The target is the bacterial phosphocarrier protein HPr.

Target sequence: MKEFKYTIKDPVGIHARPAGLLVKELTAFSSNVSIHRGEDSCDGKKLLAMMKLRVKQGEEIILRVEGPDEDAATAAAKAFIESTL

Starting minibinder: SIRILNRIRRIKRLAARKSSDEAKFLFKQMDAFEKEVEAAGGGVPGFEEEILFEIFDQIEDWIDDLPQ

Predicted complex (target, then binder):
Amino acid sequence: MKEFKYTIKDPVGIHARPAGLLVKELTAFSSNVSIHRGEDSCDGKKLLAMMKLRVKQGEEIILRVEGPDEDAATAAAKAFIESTL
Amino acid sequence: SIRILNRIRRIKRLAARKSSDEAKFLFKQMDAFEKEVEAAGGGVPGFEEEILFEIFDQIEDWIDDLPQ
Repeated sequence: MKEFKYTIKDPVGIHARPAGLLVKELTAFSSNVSIHRGEDSCDGKKLLAMMKLRVKQGEEIILRVEGPDEDAATAAAKAFIESTL
Repeated sequence: SIRILNRIRRIKRLAARKSSDEAKFLFKQMDAFEKEVEAAGGGVPGFEEEILFEIFDQIEDWIDDLPQ
């Protein structure tokens, strides 16, 4: 299992296009992915669930990845998140 | 509600008119969500309808910006 913590810098937070592009990136991997905001969490491969978290600028999320390609999936997500959110 | 399903189906139609990979991805996401809503009897537990329609508006705006 891999874990990646990140504080959102995007002024709008996690909104449709960056959320959707992140989900699209993660869907390419077979690993299970969850996004956590405090006690709330979602399947990282479901766009509407991710948007329901309503993550805002300055809030920390935790990405959790588990599966046969978890290293590659975490690296790709980290690169996307750090460059986009 | 039938309003949620009708809105999902509209978004799917809009996405289907675009040729980009993002549009194909959005179609698949909305299709999967439609099936969840149908299985739940037309509602989505834990979603307020206003919040859900705001999300739908953002997705439609994204689709509008995609190439034909």

Nothing here is measured: structures and outcomes alike are computed predictions.

The first mutant is W62→Y, on the binder's third helix, where tryptophan rests against the target's A16, R17, G20 and L21. The replacement is likely an improvement, and it becomes the baseline. Tyrosine keeps only A16 and R17, but elsewhere binder F25 shifts from target G20 to T27, and binder I55 reaches target L48 and K52. The smaller ring may let the helices settle more comfortably.

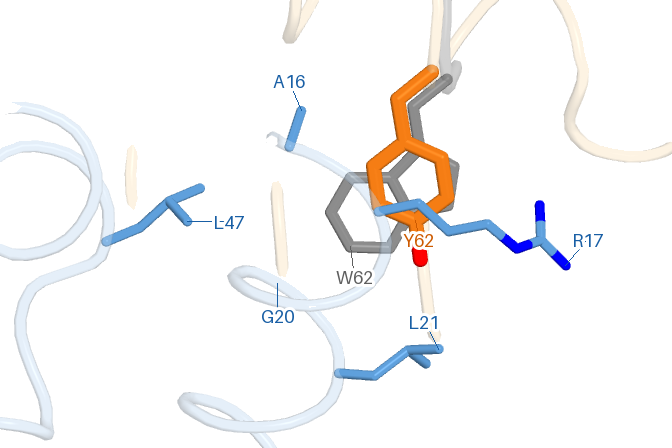
W62→Y beside target A16, R17, G20 and L21, with the old side chain gray, the new one orange and target residues blue. Throughout, dashed lines are the polar contacts of just the one model drawn; the discussion ignores those that don't recur across predictions.

M30→W changes a methionine on the second helix that only grazes target L48. Modeling suggests that the binder loses much of its affinity. Tryptophan makes fuller contact with L48, but binder Q29 loses its hydrogen bonds to the backbone of target K45 and L47. The bulky ring probably pushes its neighbor out of position.

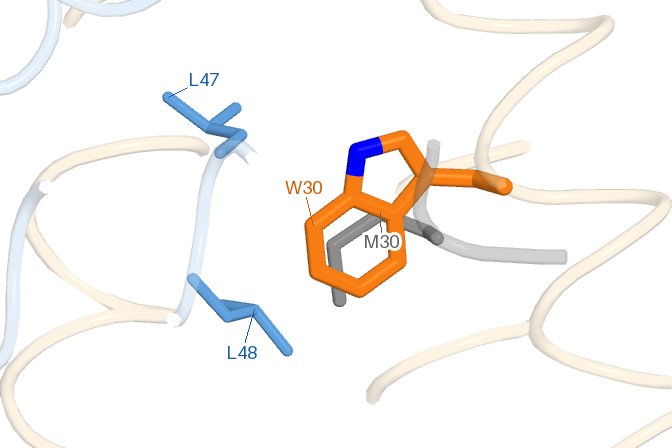
M30→W near target L47 and L48.

E22→Y replaces a second-helix glutamate that, in the baseline, just brushes target L21. The predicted binding verdict is strongly unfavorable. Tyrosine lies against target G20, L21 and K24 and hydrogen-bonds to the backbone of the first two. However, binder F25 loses target T27 and binder I59 loses target L47, so accommodating the ring may unseat more useful packing.

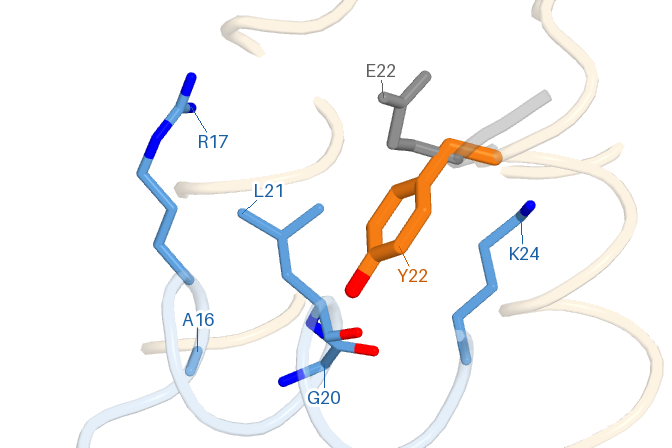
E22→Y with target R17, G20, L21 and K24.

I55→K alters a third-helix isoleucine nestled among target L48, M51 and K52. With this replacement, predicted affinity falls sharply. Lysine retains only M51. A positive charge probably sits poorly on this greasy patch, especially beside the target's own lysine.

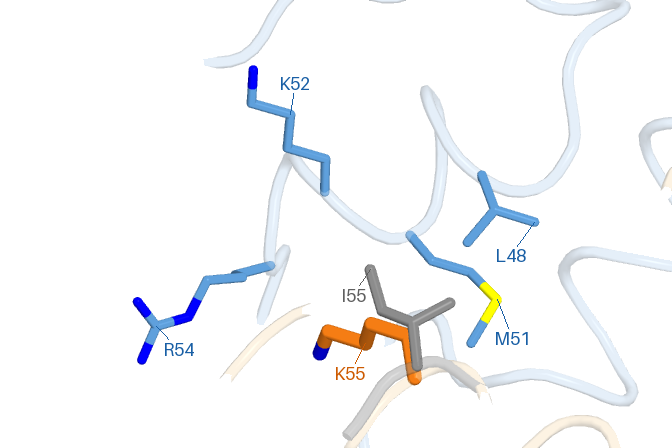
I55→K with target L48, M51, K52 and R54.

F47→Y adds a hydroxyl to a ring in the binder's loop that leans on target L48 and K52. It is likely a setback. Tyrosine keeps both contacts and adds hydrogen bonds to the backbone of target L48 and A49, so the contacts don't explain the loss. Perhaps those bonds fail to repay the cost of stripping water from the hydroxyl.

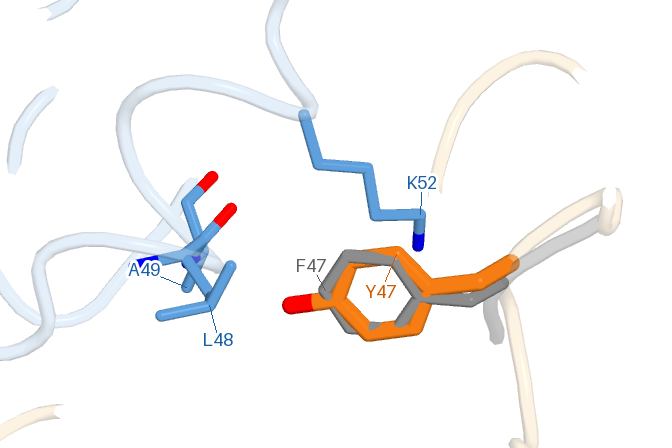
F47→Y beside target L48, A49 and K52.

Y62→Q removes the binder ring covering target A16 and R17. Modeling suggests a large loss of affinity. Glutamine holds only R17, and although new salt bridges appear elsewhere, binder Q29 loses its hydrogen bond to target K45. A flexible amide seems a poor substitute for a broad aromatic face.

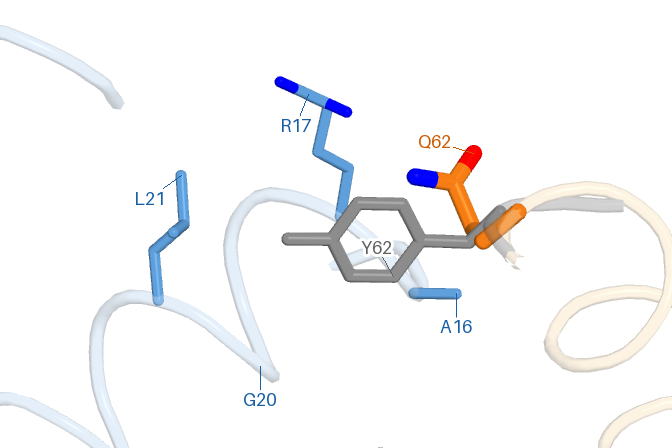
Y62→Q with target A16, R17, G20 and L21.

F47→V shrinks the loop residue that touches target L48 and K52. Here the computed verdict on binding is very unfavorable. Valine keeps K52 alone, binder I55 and F56 also let go of target L48, and binder G46 loses its hydrogen bond to target K52. Valine may simply be too short to fill the space.

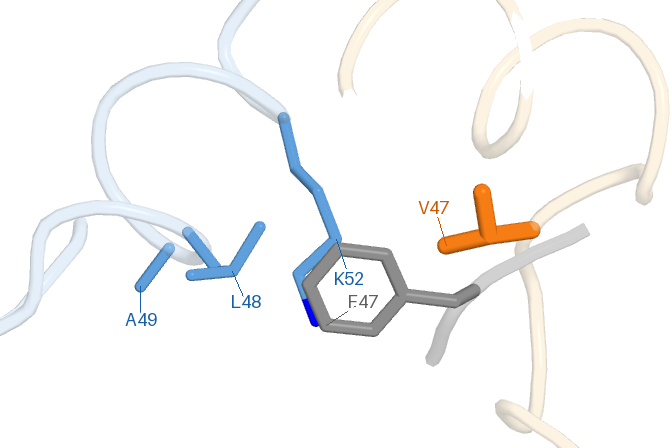
F47→V near target L48, A49 and K52.

Q29→E changes a second-helix glutamine that lies against target L47 and hydrogen-bonds to the backbone of target K45 and L47. With glutamate, modeled affinity drops steeply. The packing on L47 survives, but both bonds vanish, as does the salt bridge from binder E36 to target K46. Glutamine's amide can donate hydrogen bonds and a charged carboxylate cannot, which probably accounts for the difference.

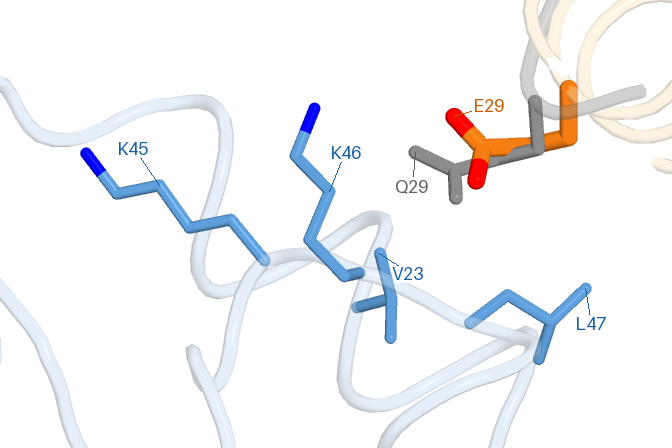
Q29→E with target V23, K45, K46 and L47.

F56→Y modifies a third-helix ring that sits on target L48. The replacement is likely a major setback. Tyrosine still touches that leucine, but binder I55 loses it and binder I59 loses target L47. The hydroxyl may be hard to fit among these nonpolar side chains.

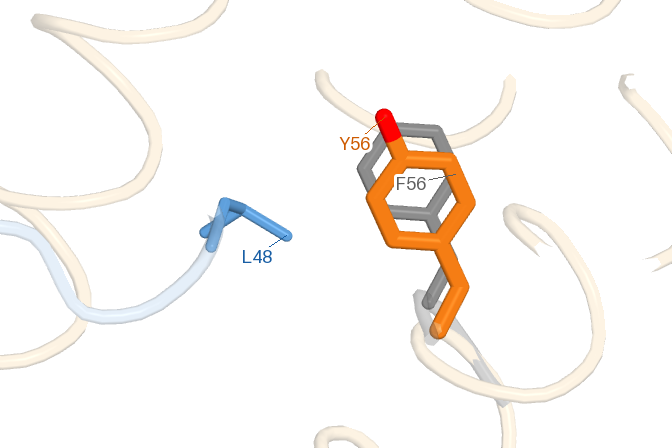
F56→Y beside target L48.

G46→E gives a side chain to a loop glycine whose backbone hydrogen-bonds to target K52. Modeling suggests that the binder gives up a great deal of affinity. Glutamate finds no lasting partner, and binder I51 and I55 lose packing against the target. Glycine permits backbone angles that other residues resist, so the loop's shape may depend on it.

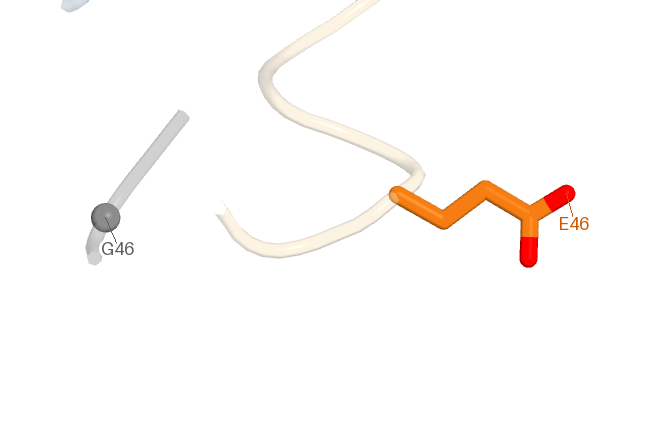
G46→E, with the old binder laid onto the new pose and no target residue close enough to draw.

Y62→R puts arginine where the binder's tyrosine meets target A16 and R17. The predicted verdict is heavily unfavorable. The model cannot place this mutant reliably, so there are no new contacts to read. Repulsion from target R17 is a plausible cause.

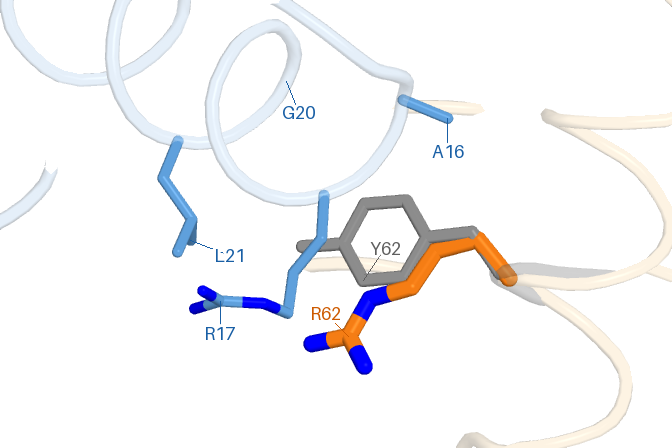
Y62→R with target A16, R17, G20 and L21.

F47→I swaps the loop ring on target L48 and K52 for a branched aliphatic side chain. With it, predicted affinity rises, and the baseline now carries W62→Y + F47→I. Isoleucine touches only K52, while binder G46 loses its hydrogen bond and binder I55 loses target L48. Valine shares those losses, so the contacts don't explain the gain. Isoleucine does leave binder F56 on target L48, and its extra carbon may give a fit that valine misses.

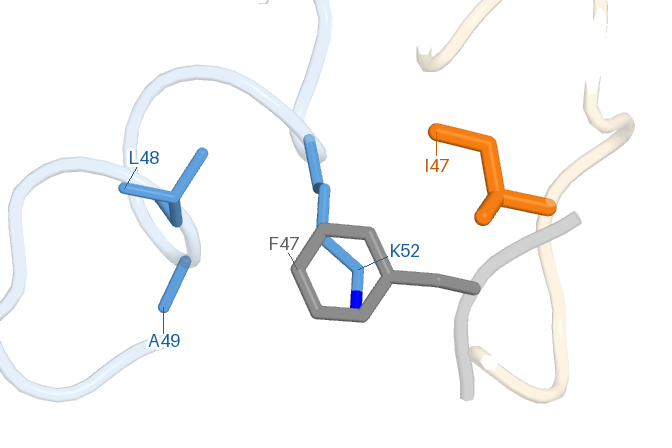
F47→I beside target L48, A49 and K52.

I59→F enlarges a third-helix residue in contact with target L48 and M51. It is likely a serious setback against the new baseline. Phenylalanine keeps both partners and adds target A16 and L47, but binder F56 comes off L48. The ring probably crowds a site that is already well filled.

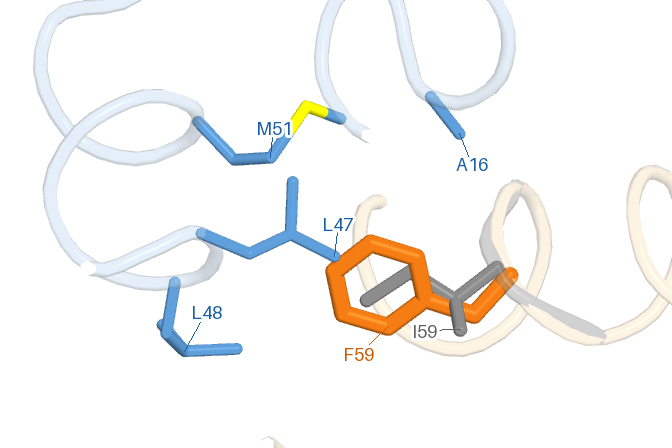
I59→F among target A16, L47, L48 and M51.

I55→E introduces an acid where the binder's isoleucine now rests on target M51 and K52. Modeling points to a severe loss of affinity, and no dependable bound arrangement emerges. Since both charges fare badly here, the position appears to need a nonpolar side chain, even with a target lysine nearby.

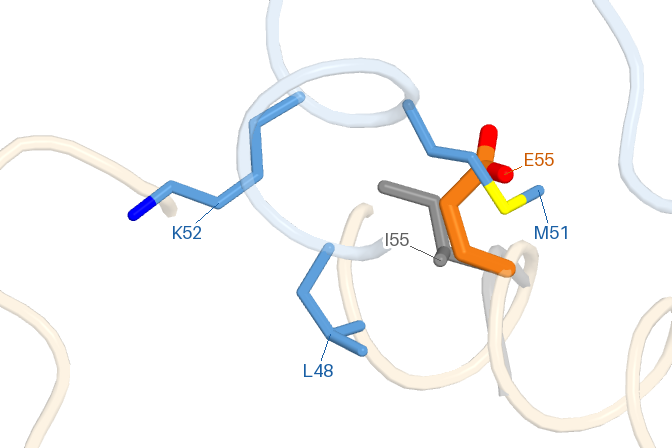
I55→E, with the mutant laid onto the earlier design's pose beside target L48, M51 and K52.

Y62→Q returns, this time alongside binder I47, again replacing the ring on target A16 and R17. The computed binding verdict is strongly unfavorable. Glutamine only skims those two residues, and binder F25 loses target T27. The apparent preference for an aromatic ring holds in both backgrounds.

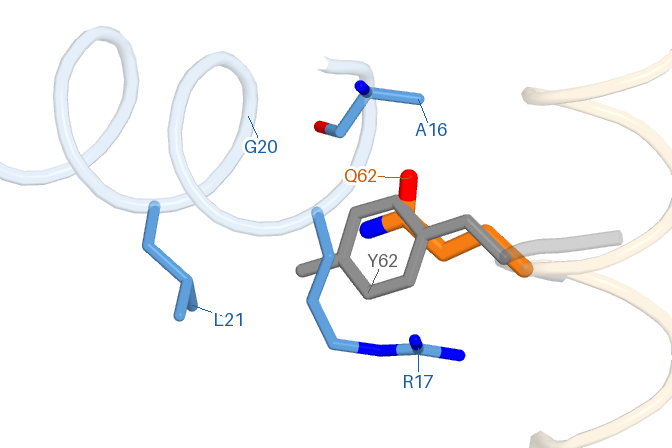
Y62→Q in the binder carrying I47, near target A16, R17, G20 and L21.

Q58→S shortens a third-helix glutamine that hydrogen-bonds to the backbone of target A16 and touches target M51. With serine, expected affinity stays about where it was, and the baseline keeps glutamine. Serine preserves the hydrogen bond without the M51 contact, which suggests that this bit of packing is dispensable.

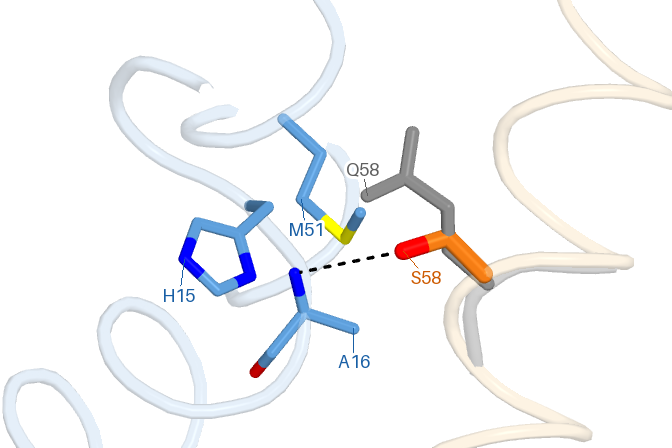
Q58→S with target H15, A16 and M51.

I51→D replaces a third-helix isoleucine lying against target R54. It is likely a large setback. Aspartate keeps that contact and adds a salt bridge to R54, while the backbone of binder P45 gains a hydrogen bond to target K52. These contacts don't account for the result, though an exposed ion pair may be worth less than the nonpolar surface it replaces, and aspartate is a poor helix former.

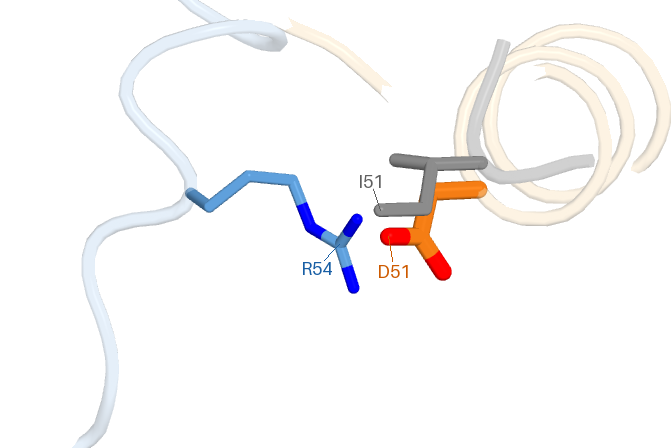
I51→D beside target R54.

The best design of the series is W62→Y + F47→I, which has a confidently modeled interface and is predicted to bind far better than the start.

Final sequence: SIRILNRIRRIKRLAARKSSDEAKFLFKQMDAFEKEVEAAGGGVPGIEEEILFEIFDQIEDYIDDLPQ

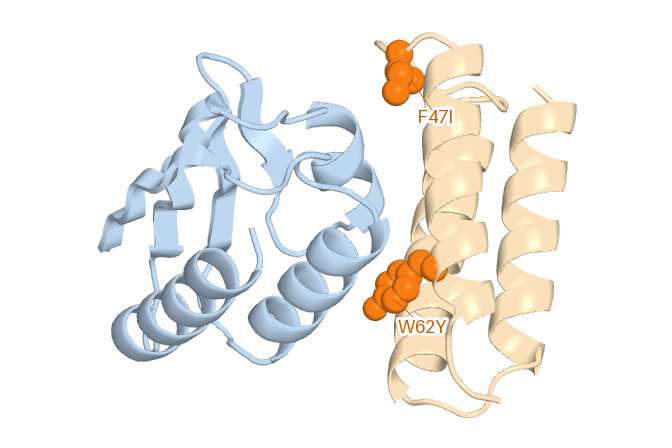
The final complex, with the target pale blue, the binder pale orange and the side chains from W62→Y + F47→I as orange spheres.

The predictions favor a binder that covers HPr's L48, M51 and K52 with closely fitted nonpolar side chains. Binder M30, F33, F56 and I59 surround target L48, binder I55 and I59 meet target M51, and binder V44, I47 and I55 lie along target K52. Isoleucine is the best of the residues tried at binder positions 47, 51, 55 and 59. Toward the other side, binder F25 covers target V23, K24 and T27, and binder position 62 favors an aromatic ring over target A16 and R17, with tyrosine ahead of tryptophan.

Among the polar contacts, the models favor a hydrogen-bond donor, glutamine, at binder position 29 for the backbone of target K45 and L47. Binder E36 pairs with target K46, and either glutamine or serine at binder position 58 reaches the backbone of target A16. Glycine is preferred to glutamate at position 46 in the binder's loop.

On the binder, the predictions argue against charges at 29, 51, 55 and 62, added hydroxyls at 47 and 56, too small a side chain at 47, and bulky rings at 22, 30 and 59. Several of those replacements add contacts and still lower predicted affinity, so a new contact is best judged alongside what happens to its neighbors.